# A minibinder for an Imm26 family immunity protein

Our target is an Imm26 family immunity protein from Gammaproteobacteria.

Target sequence: MPLKYKLGDIVKIRLSKAKLTYGQILNDASIRIFNTVSDSEVEIKVLEHTAIIFYSGVFDTCIVNGEWPIAGNLPFKNEEDSWAPPKYIQDVIHPEKFRIYHKGEMTSATKEQVSGLEKQVMRKPGELIKVLNTMFK

Starting binder: GIFQKEFNKFILQQIDQIPEEELTFEIVKEKLEKIAKQYGIDVKEDLKEVRKKVKKEFEEKGLPWDWN

Co-folded model of the target and the binder:
């Protein structure tokens, strides 16, 4: 039976034999990654004071199968913090057309308006681990 | 699960952004295939529920649908 999870749940992510990091489940199929890497488990309350280094969409395969075990749950400081920041979408048919994606909504945007935003990306867990290993060298 | 519903909603929103004068089966098929390739998923199996919902919408509008 797949494991269940909820908003604000903290997942432990094994990056390598010697490296652990933690993520927090957000709204809208997203996860945010704490700016911490360690060789041993970190108490969840420490994460309340740890900065966020990265946001990503992620498929929940490793959460539901237990490879990223739930280690706790932390409240968000406000409702806004439960969402990823605004991201852009470039249309796959008309690459000159852009949209801003935020809080589950898409609005048309110009290329200039999306300047400075990250691209909306949905990653498989393995793809996310690769990105995190690059970031946490 | 809830995550799959959120992903499906995200994909359907991209389909809903197709202007009505461009809304054809061919454009929808191309868009879903490109999205599936972008995310490394199978358009047949992983977007099955999305395809079913769009098919129903096409049928309600009297638009041809040729993807079974």

Every structure and binding effect that follows came from computation rather than experiment.

## The binder's first helix and the loop beyond

Let's begin with Gln13Glu, in the binder's first helix. The glutamine hydrogen-bonded to the backbone of target Gly104 and rested against Met106. This variant ranked worse. Glutamate kept the Met106 contact but lost the bond, probably because it cannot donate hydrogen to a backbone carbonyl.

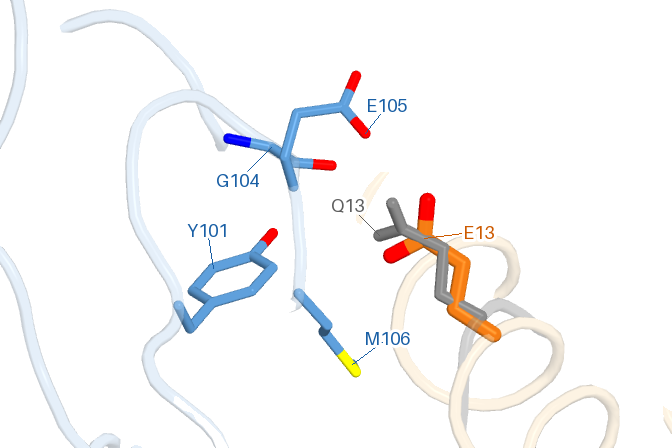
Gln13Glu near Gly104 and Met106, with the old side chain gray, the new one orange and target residues blue, as in all close-ups. Only one of the repeated predictions is pictured each time, with dashes for its possible hydrogen bonds; the text goes by what most predictions agree on, which may be fewer bonds.

Glu22Val changed a loop residue that hydrogen-bonded to target His94. The predicted effect was negative. Valine made no lasting contact with the target, presumably being too short and nonpolar to replace that bond.

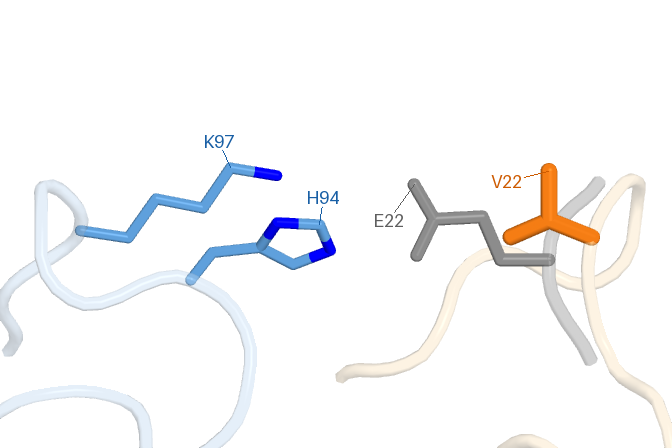
Glu22Val with target His94 and Lys97.

Now take Phe10Tyr, Gln14Asn and Lys34Ala together. Phe10 nestled among target Ile89, Tyr101, Met106 and Gln120, Gln14 touched Met106, and Lys34, in the second helix, lay against Val92. The variant ranked far worse. Its placement on the target was too uncertain to interpret, and this result alone could not single out a mutation.

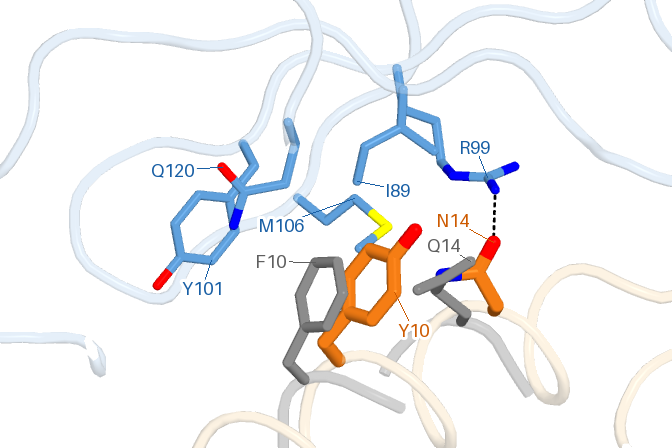
Phe10Tyr and Gln14Asn with target Ile89, Arg99, Tyr101, Met106 and Gln120.

Near the start of the first helix, Phe3His replaced a ring touching target Tyr5, Ala29, Val58, Phe59, Asp60 and Met122. The ranking hardly moved. Histidine stayed against Tyr5, Ala29 and Asp60, with hydrogen bonds involving its own backbone and Tyr5, and the backbone of Val58. Polar contacts may have offset the lost packing.

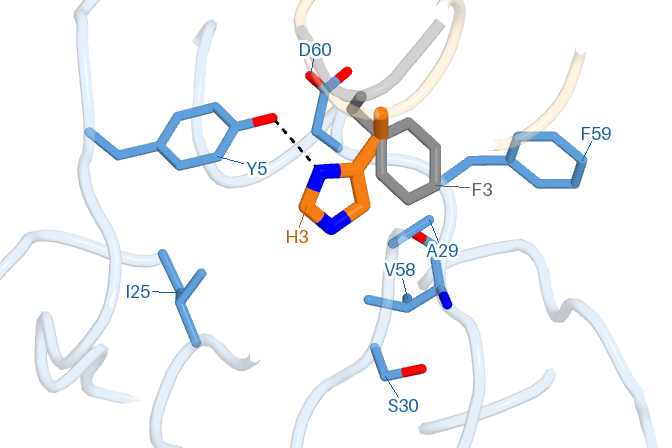
Phe3His with target Tyr5, Ala29, Val58, Phe59 and Asp60.

One turn along, Phe7Leu altered a residue lying against target Phe59 and Met122. The predicted effect was neutral. Leucine only grazed Phe59, so this ring's contacts apparently contributed little.

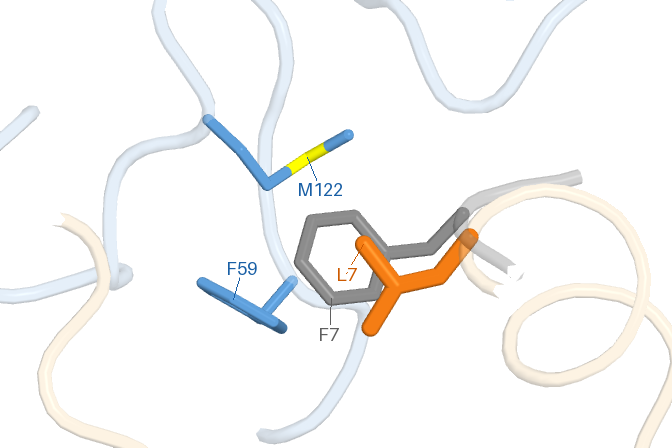
Phe7Leu with target Phe59 and Met122.

## Around target Val92 and Arg99

Lys34Glu reversed the charge of a second-helix residue resting on target Val92. Here the predicted effect was strongly negative. Glutamate still touched Val92, so the contacts don't explain the drop, although an acid might be unwelcome near target Asp91.

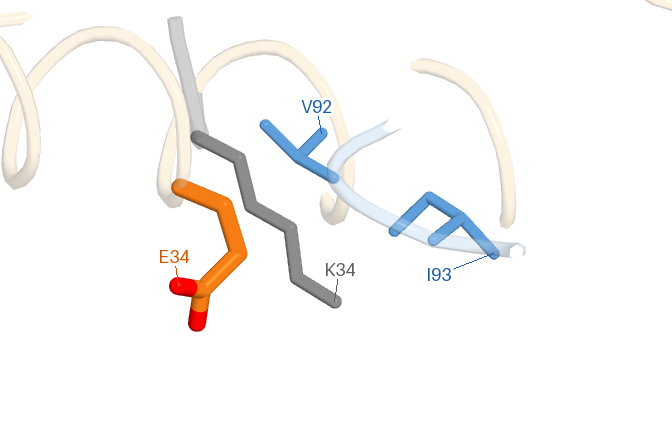
Lys34Glu with target Val92 and Ile93.

Lys31Glu made the same swap a turn earlier. This lysine formed a salt bridge with target Asp91 and leaned on Val92 and Ile93, while sitting near the like-charged Arg99. The variant ranked far worse. No reliable binding arrangement emerged, plausibly because attraction to Asp91 had become repulsion.

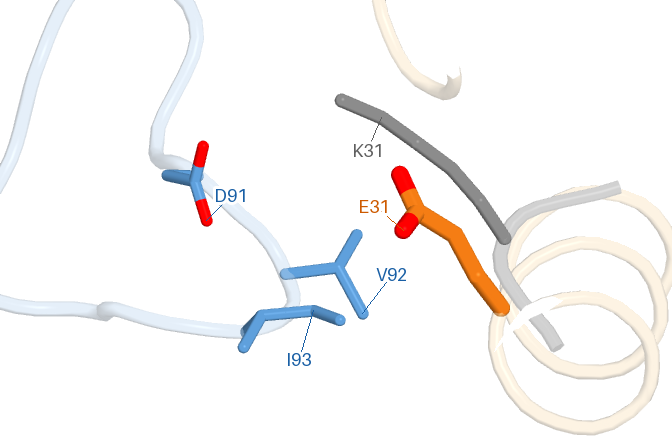
Lys31Glu with target Asp91, Val92 and Ile93.

Back in the first helix, Gln17Leu replaced a residue that lay along target Arg99 and hydrogen-bonded to it. It ranked about level with the parent sequence. Leucine touched both Arg99 and Met106, perhaps trading the bond for comparable nonpolar contact.

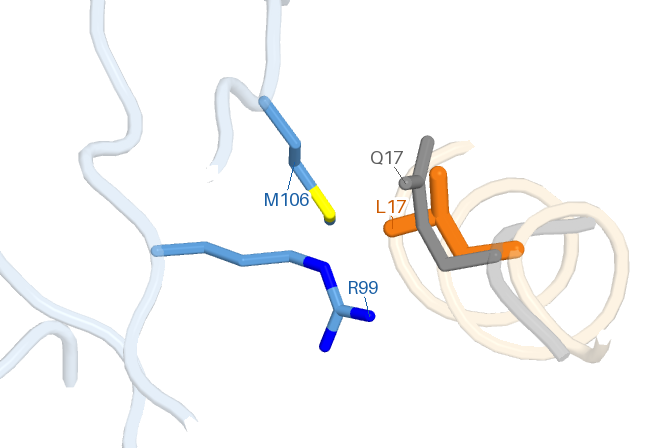
Gln17Leu with target Arg99 and Met106.

With Lys34Ile, we return to the lysine on target Val92. This one ranked worse. Isoleucine preserved the contact, but its branching close to the backbone may have suited the helix poorly.

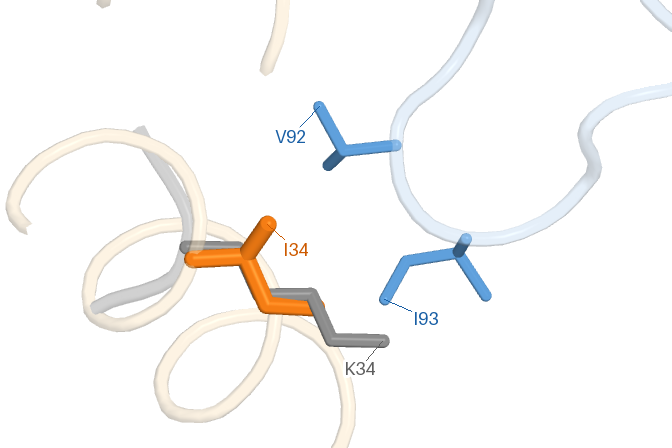
Lys34Ile with target Val92 and Ile93.

Farther along the second helix, Gln38Glu changed a residue that only brushed target Val92 and Lys119. The predicted effect was positive, and this variant became the parent sequence. Glutamate formed a salt bridge with Lys119, the likely source of the gain. The close approach of binder Lys31 to target Arg99 also disappeared.

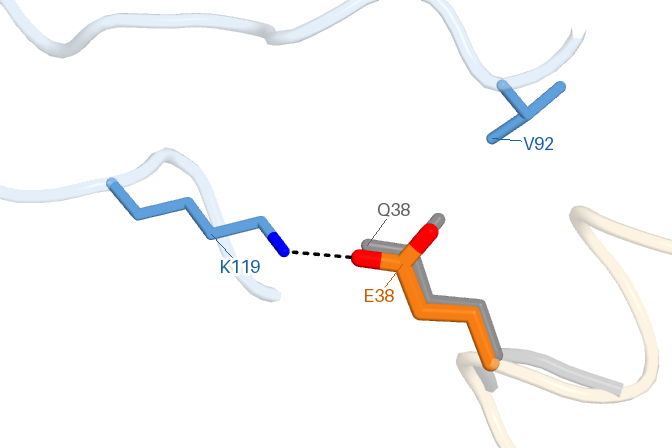
Gln38Glu with target Val92 and Lys119.

## Around target Tyr5 and Asp28

The next variant combined Glu6Asp, Gln17Thr and Ile35Ser. In the first helix, Glu6 hydrogen-bonded to the backbone of target Asp28 and Ala29, and Gln17 to Arg99. In the second, Ile35 touched Val92. The combination ranked far worse.

Asp6 kept the Ala29 bond but put its charge close to Asp28. Thr17 touched Arg99 without bonding, Ser35 scarcely reached Val92, and the backbone of binder Phe3 lost a hydrogen bond to target Tyr5. Any of these could have contributed.

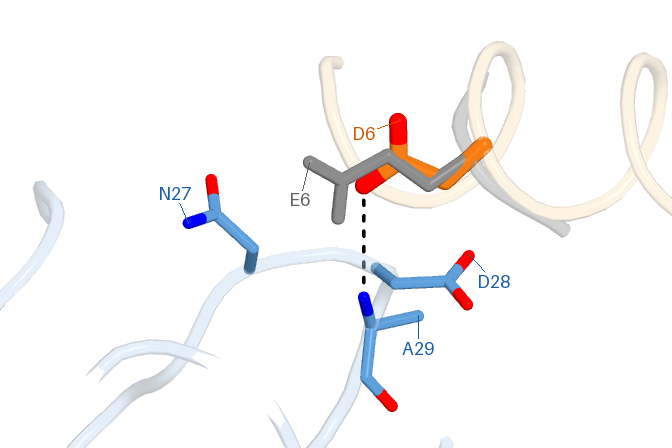
Glu6Asp with target Asn27, Asp28 and Ala29.

Then came Phe3Leu. In the current parent sequence, Phe3 touched target Tyr5, Ile25, Ala29, Ser30, Val58 and Asp60, and its backbone bonded to Tyr5. Leucine ranked better and was carried forward.

It kept all those contacts, while binder Ile2 reached target Leu7 and binder Glu6 lost its bonds to the target backbone. The contacts offer no clear explanation, though a smaller, flexible nonpolar side chain may fit this pocket more comfortably.

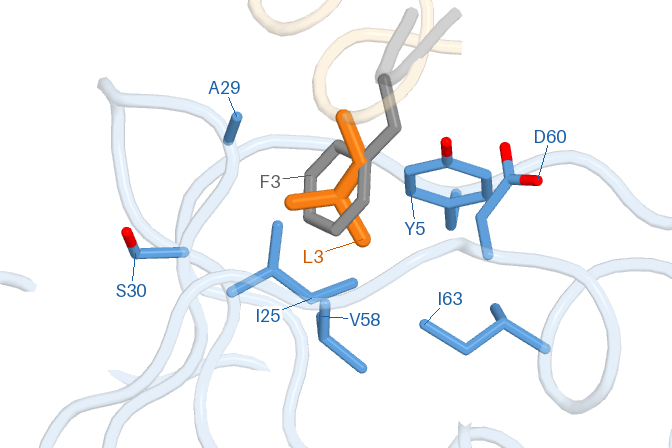
Phe3Leu with target Tyr5, Ile25, Ala29, Ser30, Val58, Asp60 and Ile63.

Consider Glu6Arg, Ile35Leu and Ile41Val together. Glu6 now rested against target Asn27, Asp28 and Ala29, Ile35 against Val92, and Ile41, in a loop, against Phe59. Their joint predicted effect was positive, so all three entered the parent sequence.

Arg6 hydrogen-bonded to both the backbone and side chain of Asn27, while Leu35 and Val41 retained their predecessors' partners. Binder Glu38 gained contact with Val92, but binder Ile2, Glu22 and Tyr39 let go of target Leu7, His94 and Phe59, respectively. A positive charge beside Asp28 makes chemical sense, yet no variant isolated arginine's contribution.

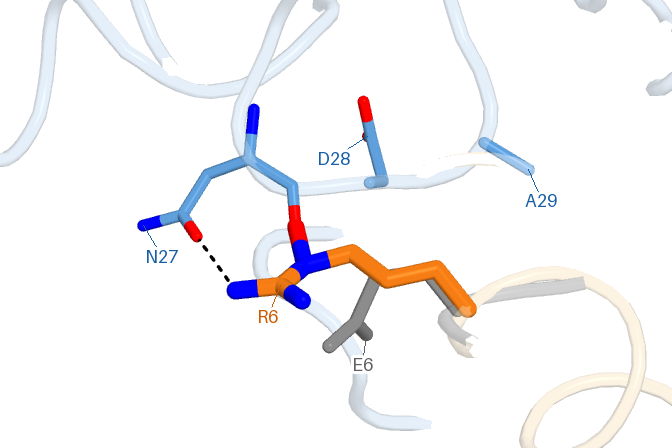
Glu6Arg with target Asn27, Asp28 and Ala29.

## The patch by target Tyr101 and its surroundings

Phe10Tyr, this time alone, added a hydroxyl to the ring sitting among target Ile89, Tyr101, Met106 and Gln120. The variant ranked far worse. Tyrosine kept the same neighbors, and binder Glu38 lost touch with target Val92. The hydroxyl may have been crowded or buried without a partner, which could also have hurt the earlier combination containing it.

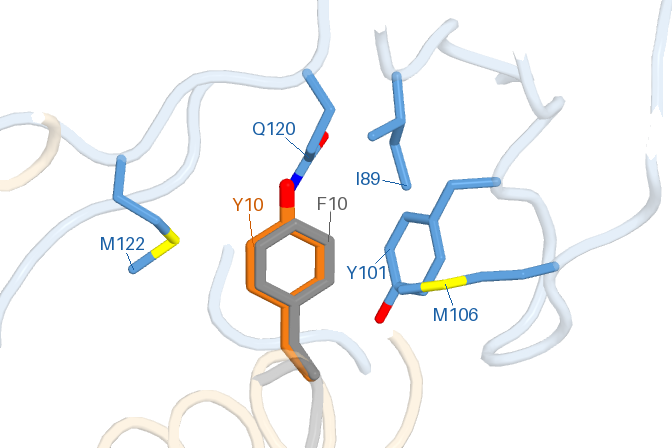
Phe10Tyr with target Ile89, Tyr101, Met106, Gln120 and Met122.

Arg6Ile, Gln13Tyr and Gln17Glu changed first-helix residues that hydrogen-bonded to target Asn27, Gly104 and Arg99, respectively. The predicted effect was sharply negative.

Ile6 touched only Ala29, and Tyr13 bonded to the backbone of Met106 instead of Gly104. Glu17 gained a salt bridge with Arg99 but approached the like-charged Asp91. Binder Leu3 reached target Phe59 while losing Ile25 and its bond to Tyr5, and binder Ile2 also left Tyr5. The losses apparently outweighed the gains, though we cannot divide the blame.

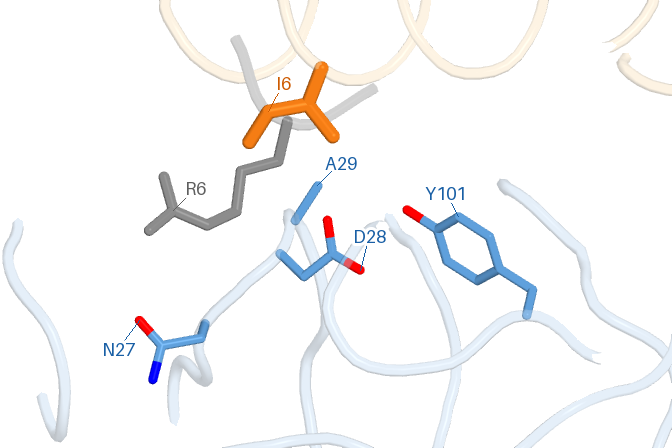
Arg6Ile with target Asn27, Asp28, Ala29 and Tyr101.

Lys34Leu again replaced the lysine resting on target Val92. The ranking was essentially unchanged, so lysine stayed. Leucine maintained the contact, suggesting that a positive charge was dispensable. Like lysine, it suits a helix better than isoleucine does, although isoleucine was tried in an earlier parent sequence.

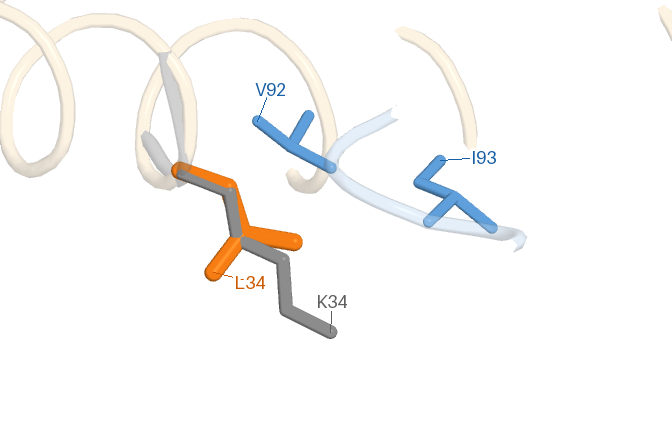
Lys34Leu with target Val92 and Ile93.

Phe10Trp enlarged the ring held by target Ile89, Tyr101, Met106 and Gln120. It ranked worse. Tryptophan kept those partners and also reached Met122, so extra contact did not help. As with tyrosine, added bulk or polarity may have spoiled the fit.

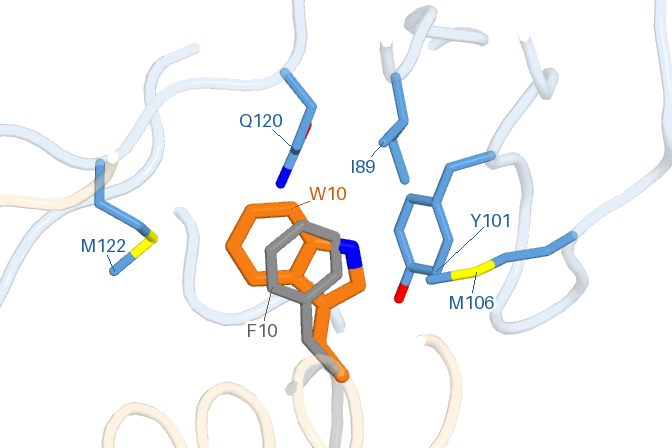
Phe10Trp with target Ile89, Tyr101, Met106, Gln120 and Met122.

## What this target asks of a binder

The best design carried Phe3Leu, Glu6Arg, Ile35Leu, Gln38Glu and Ile41Val. It ranked far better than the starting binder, and its interface was predicted with confidence.

Final binder: GILQKRFNKFILQQIDQIPEEELTFEIVKEKLEKLAKEYGVDVKEDLKEVRKKVKKEFEEKGLPWDWN

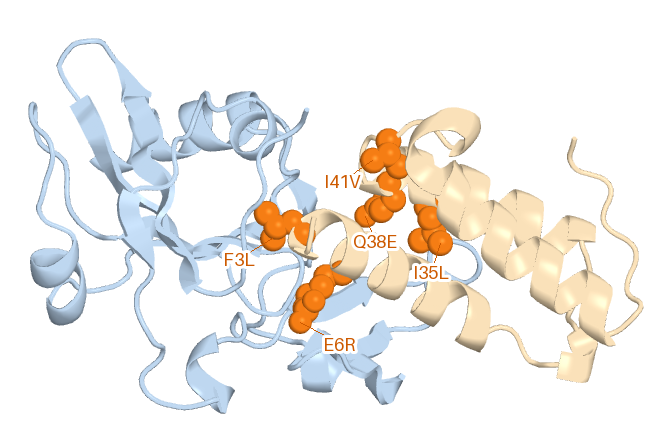
The whole final complex, with the target pale blue, the binder pale orange and side chains that differ from the start as orange spheres.

So what should we take away? On the binder's first helix, the predictions favor phenylalanine at position 10, against target Ile89, Tyr101 and Met106, and leucine at 3, in the pocket by Tyr5 and Val58. They favor a hydrogen-bond donor such as glutamine at 13, facing Gly104. Arginine at 6, beside Asn27 and Asp28, also looks suitable, though it was only tested alongside Leu35 and Val41. Positions 7 and 17 each tolerated leucine.

On the second helix, they favor complementary charges, with lysine at 31 for target Asp91 and glutamate at 38 for Lys119. Position 34, against Val92, accepts lysine or leucine.

They argue against tyrosine or tryptophan at 10, glutamate at 13, 31 or 34, isoleucine at 34, and valine at 22. Throughout, the shape and charge of a side chain appeared to matter more than how many neighbors it touched.